Binding this site on the beta-hydroxyacyl-(acyl-carrier-protein) dehydratase FabA/FabZ from Desulfovibrionaceae posed a mixed chemical problem: a helix rich in valine and leucine lay among loops and strands bearing aromatic rings, charged side chains and backbone groups able to hydrogen-bond. The binder was a 119-residue nanobody. All structures and outcomes described here came from computation, and none was measured.

Target sequence: MDLRNHIENSATTLESRDGAYTRSFCFKPDFPGFDGHFPDNPILPGVVQVLLGELSSLIGLSAEYPNKKFTLESVTRCKFLRPVKPDETLCLKFTIKAKELKYITICSLTVNGETAASYQLIFSPKADL

Starting nanobody: EVQLVESGGGVVQPGGSLRLSCAASGFTFSDSYMSWVRQAPGKGPEWVSSILSDGGLKLYADSVKGRFTISRDNSKNTLYLQMNSLRPEDTALYYCAKEAFGLSFQYYSSQGTLVTVSS

Predicted structure:
Amino acid sequence: MDLRNHIENSATTLESRDGAYTRSFCFKPDFPGFDGHFPDNPILPGVVQVLLGELSSLIGLSAEYPNKKFTLESVTRCKFLRPVKPDETLCLKFTIKAKELKYITICSLTVNGETAASYQLIFSPKADL
Amino acid sequence: EVQLVESGGGVVQPGGSLRLSCAASGFTFSDSYMSWVRQAPGKGPEWVSSILSDGGLKLYADSVKGRFTISRDNSKNTLYLQMNSLRPEDTALYYCAKEAFGLSFQYYSSQGTLVTVSS
Repeated sequence: MDLRNHIENSATTLESRDGAYTRSFCFKPDFPGFDGHFPDNPILPGVVQVLLGELSSLIGLSAEYPNKKFTLESVTRCKFLRPVKPDETLCLKFTIKAKELKYITICSLTVNGETAASYQLIFSPKADL
Repeated sequence: EVQLVESGGGVVQPGGSLRLSCAASGFTFSDSYMSWVRQAPGKGPEWVSSILSDGGLKLYADSVKGRFTISRDNSKNTLYLQMNSLRPEDTALYYCAKEAFGLSFQYYSSQGTLVTVSS
């Protein structure tokens, strides 16, 4: 089972309210996404934290634009503000902005209301092939 | 034993380019998340860029976005950083590492590779 499947199996259903999307994750110590990072002190890697946003943003984009497919083009404004450890409930919140063929998700991850990471994901529609 | 050996640093003028390499051994490189971290004189470590194990996700600090490109060749166990449009504030000792979190990082290499950007 690859990392993306492990993430999806650990996630709550993506919910939408008042133009914002939310989803929660709780990773156990044996989650392969920790991958020896670090021995005896597992901390969720920053690149995995952004992957949570990408996977969840694609779900939200598919719900809002069901006849379009999307490719992640870039990530900007990445900040990592506190470590995320096993057994903590990680709450993702994002909004979607569509402007001139760019689809931007503005994402934050919190633990107990404290921001752990924030970033923006820029998507473009795929060509149909 | 895990080893990471950086190379490709040097002295360049502002606006110049350098390509850093990091040779990895002693672990399954293709399963690892990799990062570049830099430390300027008198400052703490600064995260620069990270890449997912399969290369499918690349992250950059805002200060380098659009100028730096991280990449990896899993068949050669090598991580790269292409640095374009270099500025004096990019002057630092650059380390590769398994994915760093936030502002703090542990290095597997004691040396790093020095990049100096000055006229």

Numbering runs sequentially along each chain and follows no antibody scheme. In the starting model, the binder's Tyr33, Leu52, Leu57 and Leu59 gathered around Val47 on the target helix. Binder Glu99 hydrogen-bonded to the target backbone, Asp54 paired with target Arg4, and Phe101 rested against the target loop around Phe80. Each candidate was made from the current lead, initially this design, and compared with it.

In the Tyr33 to Lys variant, the predicted interaction with the target was greatly weakened. The tyrosine, in the binder's CDR1, had covered target Pro45, Val47 and Val48, and with lysine no reliable binding arrangement emerged. A flexible, charged side chain was probably a poor replacement for a ring on this nonpolar patch.

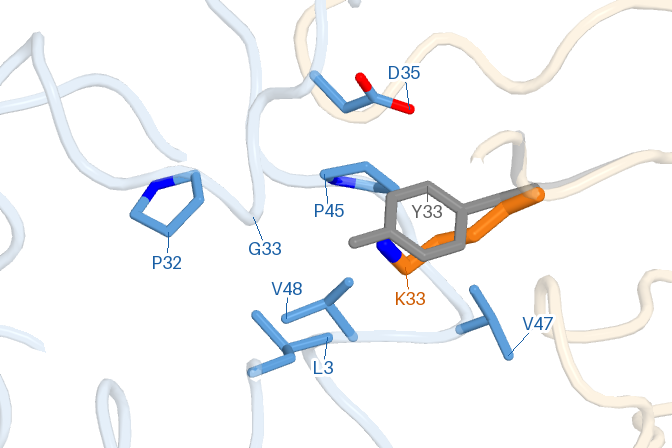
Tyr33 to Lys overlaid on the lead's pose near target Pro45, Val47 and Val48, with the old side chain gray, the new one orange and target residues blue. Each close-up shows one of several predicted models, with close polar atoms joined by dashes; the text counts only contacts that most of the models share.

With Leu59 to Phe introduced, the binder's computed affinity fell sharply. Leu59, just past CDR2, had fitted against target Val47, Val50 and Val75, whereas the variant could not be placed with confidence. Both residues are hydrophobic, so size or shape was the likely difficulty.

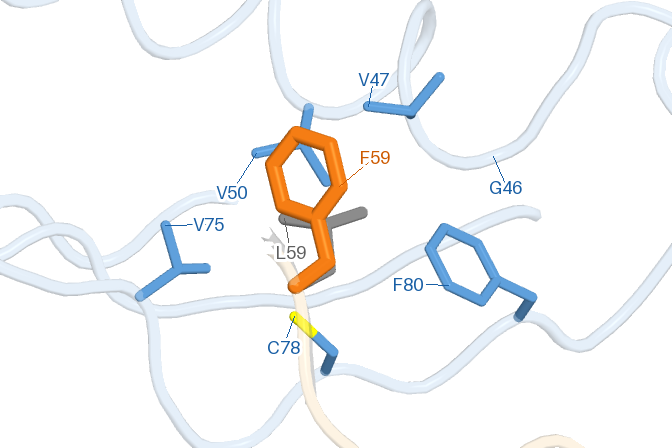
Leu59 to Phe, overlaid on the lead's pose beside target Val47, Val50 and Val75.

For predicted binding, the combination of Ser32 to Trp, Leu52 to Asp, Lys98 to His and Gly102 to Ile was highly detrimental. Leu52 in CDR2 had lain against target Val47 and Leu51, while the other three only grazed target loops. The candidate had no dependable pose. A carboxylate facing the nonpolar helix was a plausible cause, but was not tested alone.

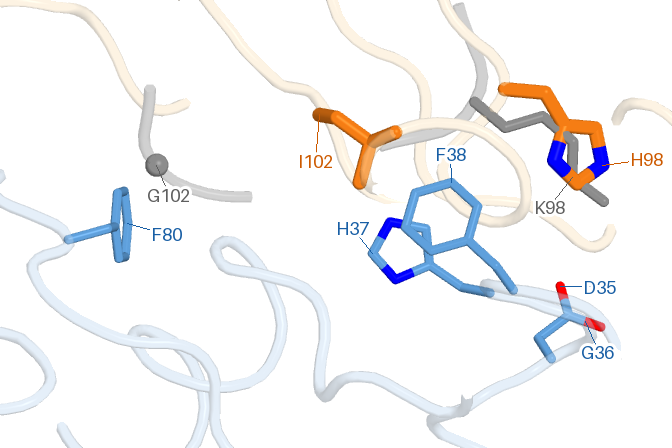
Gly102 to Ile and Lys98 to His, overlaid on the lead's pose near target Gly36, His37 and Phe80.

In the variant carrying Leu52 to Glu and Leu59 to Glu, the modelled interaction was much weaker. Together the leucines had covered target Val47, Val50, Leu51 and Val75, and without them no convincing complex formed. Glutamates there would presumably have had to shed water to sit on a nonpolar surface.

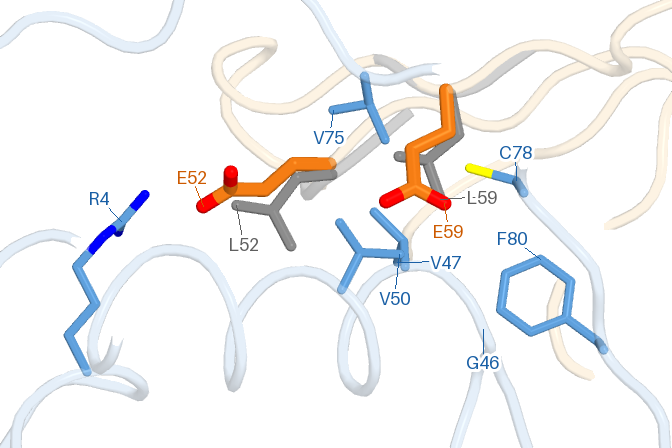
Leu52 to Glu and Leu59 to Glu, overlaid on the lead's pose near target Val47, Val50 and Val75.

With Leu52 to Asp and Glu99 to Tyr introduced, predicted affinity dropped steeply, and the binder's placement became uncertain. Glu99 in CDR3 had bonded through its backbone to target His37 and also reached the backbone of target Gly46 and Val47. A carboxylate suits the free amide groups at the start of a helix, but its loss could not be separated from that of Leu52.

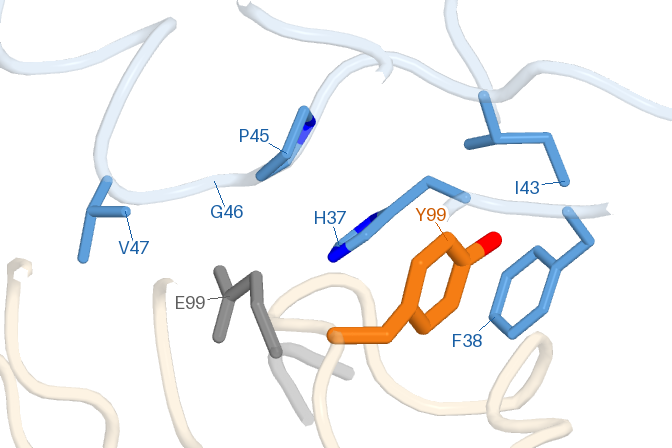
Glu99 to Tyr, with target His37, Gly46 and Val47.

As far as modelled binding went, Gly56 to Ser was beneficial, and this candidate became the current lead. The CDR2 glycine had made no lasting contact, while serine hydrogen-bonded to target Arg4. The gain probably came from offering a polar partner to an arginine already paired with binder Asp54.

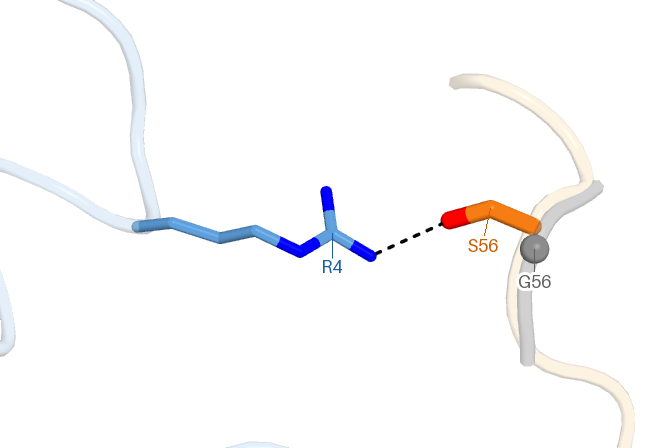
Gly56 to Ser, with target Arg4.

In the Asp31 to Arg and Ser56 to Tyr variant, the predicted interaction was strengthened, and both substitutions were carried forward. Asp31 had only brushed the like-charged target Asp35, whereas arginine formed a salt bridge with it. Tyr56 gave up the bond to target Arg4 to lie against target Glu54 and hydrogen-bond to it. Either change, or both, could have supplied the gain.

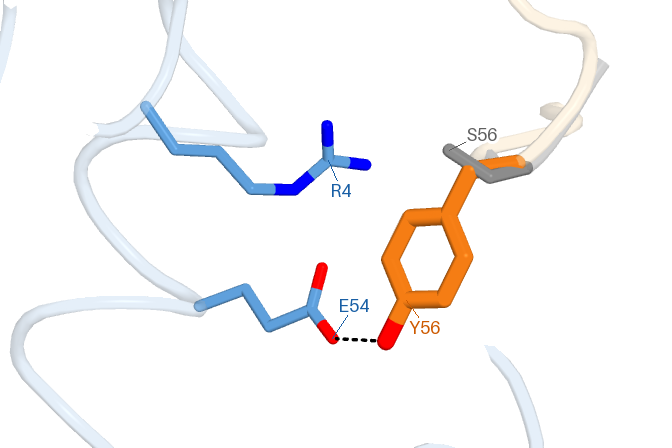
Ser56 to Tyr, with target Arg4 and Glu54.

With Tyr33 to Val and Gly102 to Phe introduced, computed affinity fell. Valine kept the backbone bond to target His37 and still touched Pro45 and Val47, but no longer reached target Leu3, Gly33 or Val48. Phe102 spread along the target loop from Phe80 to Pro83, which glycine had hardly met, while binder Phe101 lost its hold on Arg82 and Pro83 there. The new ring therefore seemed partly to displace its neighbour.

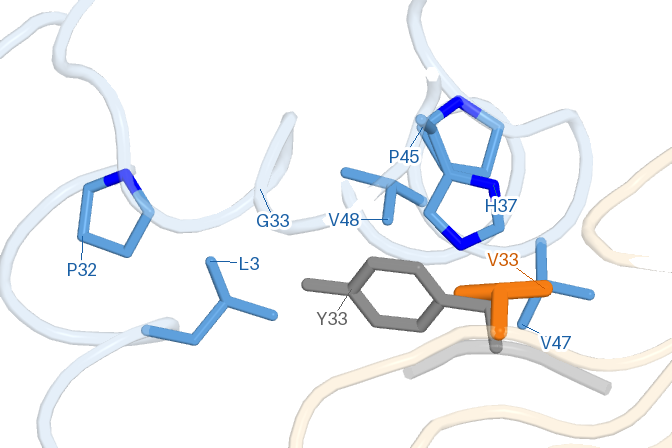
Tyr33 to Val, with target Leu3, Pro45, Val47 and Val48.

In terms of predicted binding, Leu52 to Phe, Leu59 to Met, Lys98 to Asn and Phe101 to Asn were together very harmful. Phe52 kept the leucine's partners, and Met59 exchanged target Val75 for Cys78 and Phe80. Asn98 lost the bond to target Gly36, while Asn101 bonded to the backbone of target Arg82 but gave up packing on Ile43, Arg82 and Pro83. The salt bridge from binder Asp54 also disappeared, so the damage may have been spread across the interface.

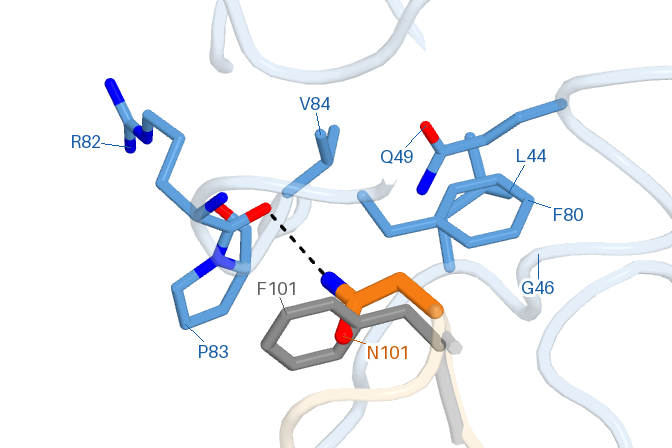
Phe101 to Asn, with target Phe80, Arg82 and Pro83.

In the candidate combining Arg31 to Glu, Leu52 to Val, Asp54 to Leu and Glu99 to Asn, the modelled interaction was severely weakened. No trustworthy pose remained. The replaced residues had supplied salt bridges to target Asp35 and Arg4, packing against the helix and hydrogen bonds to its first turn, too much to assign the loss to one substitution.

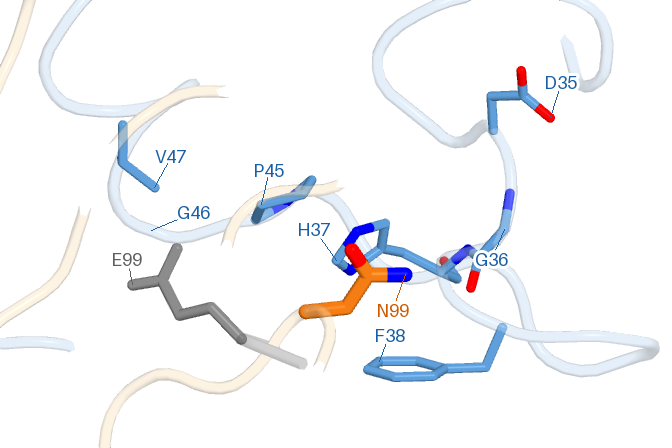
Glu99 to Asn, overlaid on the lead's pose near target His37, Gly46 and Val47.

With Ser53 to Asp, Tyr56 to Ser, Ala100 to Gly and Gln106 to Glu introduced, predicted affinity rose, and all four entered the current lead. Ser56 regained its bond to target Arg4 in place of the tyrosine's contact with Glu54. Gly100 lost the alanine's packing on target Phe38 and its backbone bond with Gly46, and neither new acidic residue engaged the target steadily. These contacts did not readily explain the improvement.

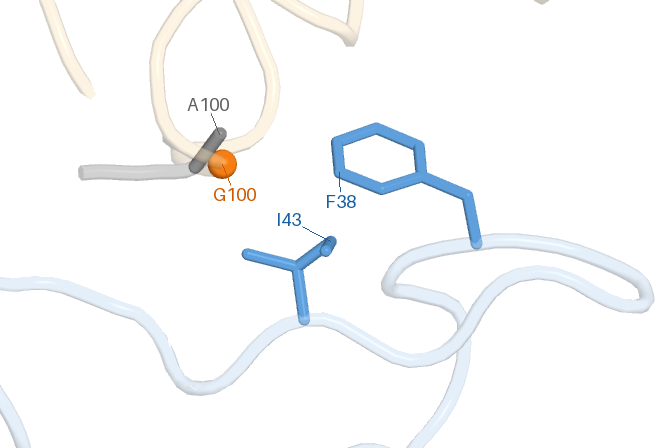
Ala100 to Gly, with target Phe38 and Ile43.

As far as computed binding went, Arg31 to Tyr with Tyr33 to Gln was roughly neutral, and the lead was unchanged. Tyr31 traded the salt bridge with target Asp35 for contact with target Met1, and the bridge from binder Asp54 also lapsed. Gln33 kept the backbone bond to target His37 and covered Pro45, Val47 and Val48. An uncharged side chain of sufficient reach could apparently stand in for the ring, at least in this pairing.

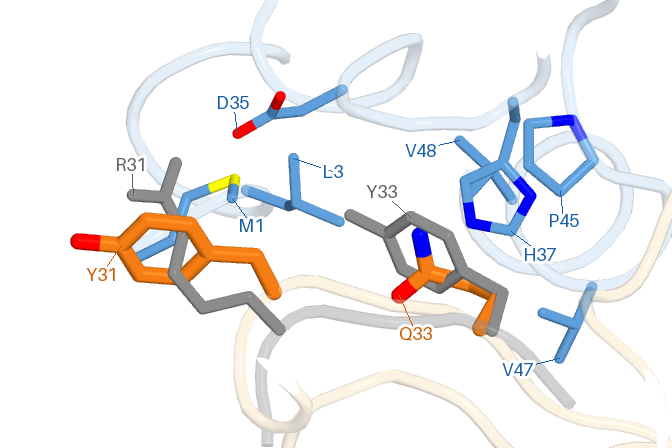
Tyr33 to Gln and Arg31 to Tyr, with target Met1, Asp35, Pro45 and Val48.

In the variant with Tyr33 to Phe, Asp54 to Gly, Ser56 to Gly and Phe101 to Leu, the predicted interaction was far weaker. The glycines abandoned target Arg4, Phe33 covered less than tyrosine had, and Leu101 touched target Gly46 and Phe80 instead of following the loop to Pro83. Binder Leu52 also slipped off target Leu51. A looser CDR2 lacking its polar contacts may have contributed.

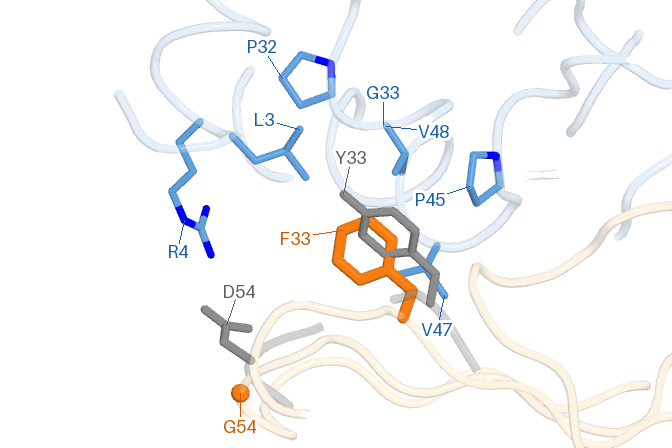
Tyr33 to Phe and Asp54 to Gly, with target Leu3, Arg4, Pro45 and Val48.

With Leu52 to Val and Leu103 to Ala introduced, modelled affinity fell a long way. Valine still touched target Val47 but not Leu51, and alanine lost the leucine's contact with target Ile43, merely skimming Phe80. Both side chains stayed nonpolar while becoming shorter, which suggested that reach mattered at one or both positions.

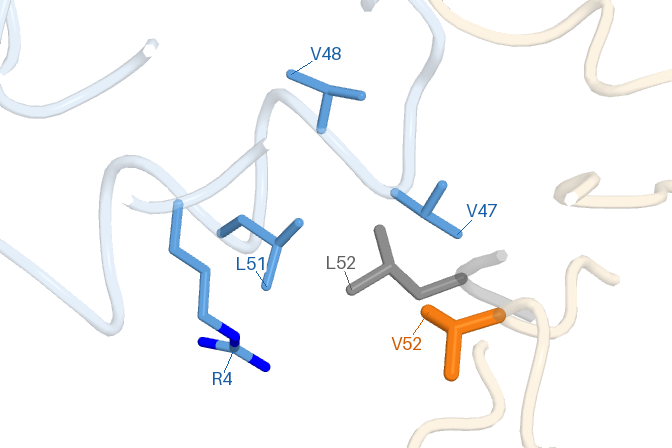
Leu52 to Val, with target Val47 and Leu51.

For expected binding, Tyr33 to Phe together with Asp54 to Pro was strongly detrimental. The model settled on no clear complex. Phenylalanine removed only the hydroxyl from a ring lying over the target helix, whereas proline eliminated the salt bridge to target Arg4 and may have distorted CDR2, making it the likelier cause.

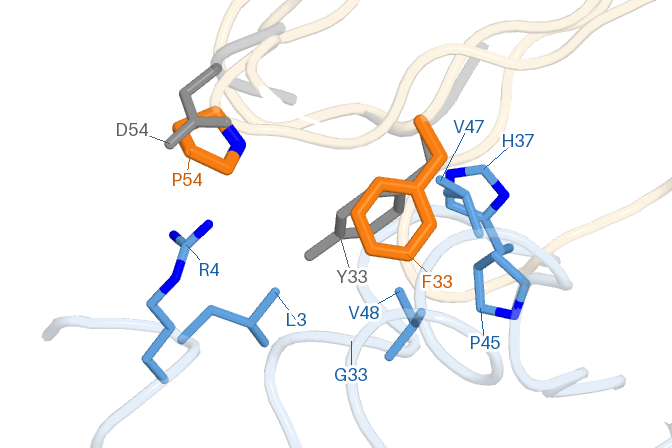
Tyr33 to Phe and Asp54 to Pro, overlaid on the lead's pose near target Arg4, Pro45 and Val47.

In the candidate bearing Ser32 to Asp, Leu52 to Trp, Phe101 to Leu and Ser104 to Arg, the predicted interaction was drastically weakened, and no well-defined pose was found. Ser32 had grazed target His37, Ser104 had rested on target Phe38, and Phe101 had lined the target loop from Phe80 to Pro83. Tryptophan may have been too bulky for the leucine's place against target Val47 and Leu51, though any of the four could have contributed.

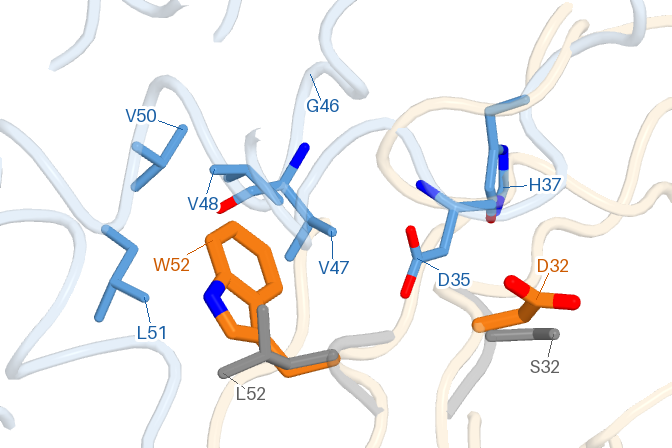
Leu52 to Trp and Ser32 to Asp, overlaid on the lead's pose near target Asp35, His37, Val47 and Leu51.

With Tyr33 to Phe, Gly100 to Ala, Phe101 to Leu and Glu106 to Arg introduced, computed affinity held about steady, and the current lead stayed. Phe33 reproduced the tyrosine's contacts, Ala100 met target Phe38, and Leu101 shifted to target Gly46 and Phe80. Position 106 still had no stable partner. Tolerance of Phe33 and Leu101 here pointed toward the CDR2 substitutions as the cause of the earlier losses with Phe33, although the accompanying changes differed.

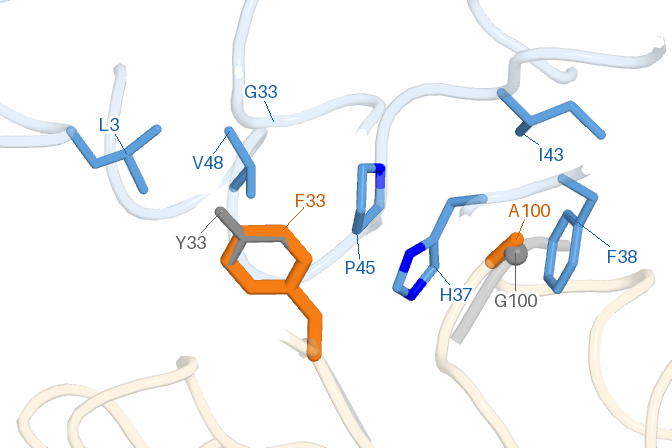
Tyr33 to Phe and Gly100 to Ala, with target His37, Phe38, Pro45 and Val48.

As far as predicted binding went, Gly100 to Ala alone was essentially neutral, and it was not carried forward. Alanine restored the packing on target Phe38 and the backbone bond with target Gly46, without evident benefit. The earlier gain that accompanied Gly100 therefore probably owed more to the substitutions made alongside it.

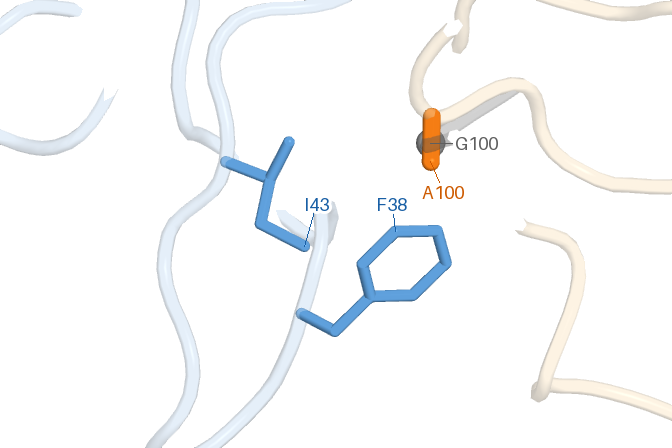
Gly100 to Ala, with target Phe38 and Ile43.

The best design overall was the lead formed by Ser53 to Asp, Tyr56 to Ser, Ala100 to Gly and Gln106 to Glu. It differed from the start in having Arg31, Asp53, Ser56, Gly100 and Glu106. Its predicted binding was far better than the starting nanobody's, and its interface was modelled with confidence.

Final nanobody: EVQLVESGGGVVQPGGSLRLSCAASGFTFSRSYMSWVRQAPGKGPEWVSSILDDGSLKLYADSVKGRFTISRDNSKNTLYLQMNSLRPEDTALYYCAKEGFGLSFEYYSSQGTLVTVSS

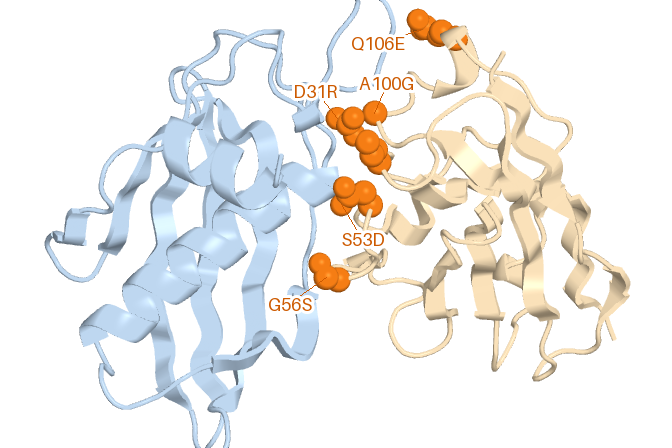
The whole final complex, with the target pale blue, the binder pale orange and the side chains that differ from the start as orange spheres.

Overall, the predictions favored a nonpolar core on the target helix, with binder leucines at 52, 57 and 59 covering target Val47, Val50 and Leu51. Beside them, binder position 33 suited a large uncharged side chain: tyrosine, or in some combinations phenylalanine or glutamine. Binder Glu99 bonded to the start of that helix, Phe101 lay along the target's Phe80 loop and Leu103 reached target Ile43, although none of these was changed alone and leucine at 101 was tolerated once.

Around the core, the models favored polar partners for the target's charges, with binder Asp54 and Ser56 facing target Arg4 and, less certainly, binder Arg31 facing target Asp35. They disfavored lysine at binder position 33 and phenylalanine at 59, each harmful by itself. They also went against every combination that replaced Leu52, Asp54 or Glu99, including those that set a carboxylate against the nonpolar face of the helix.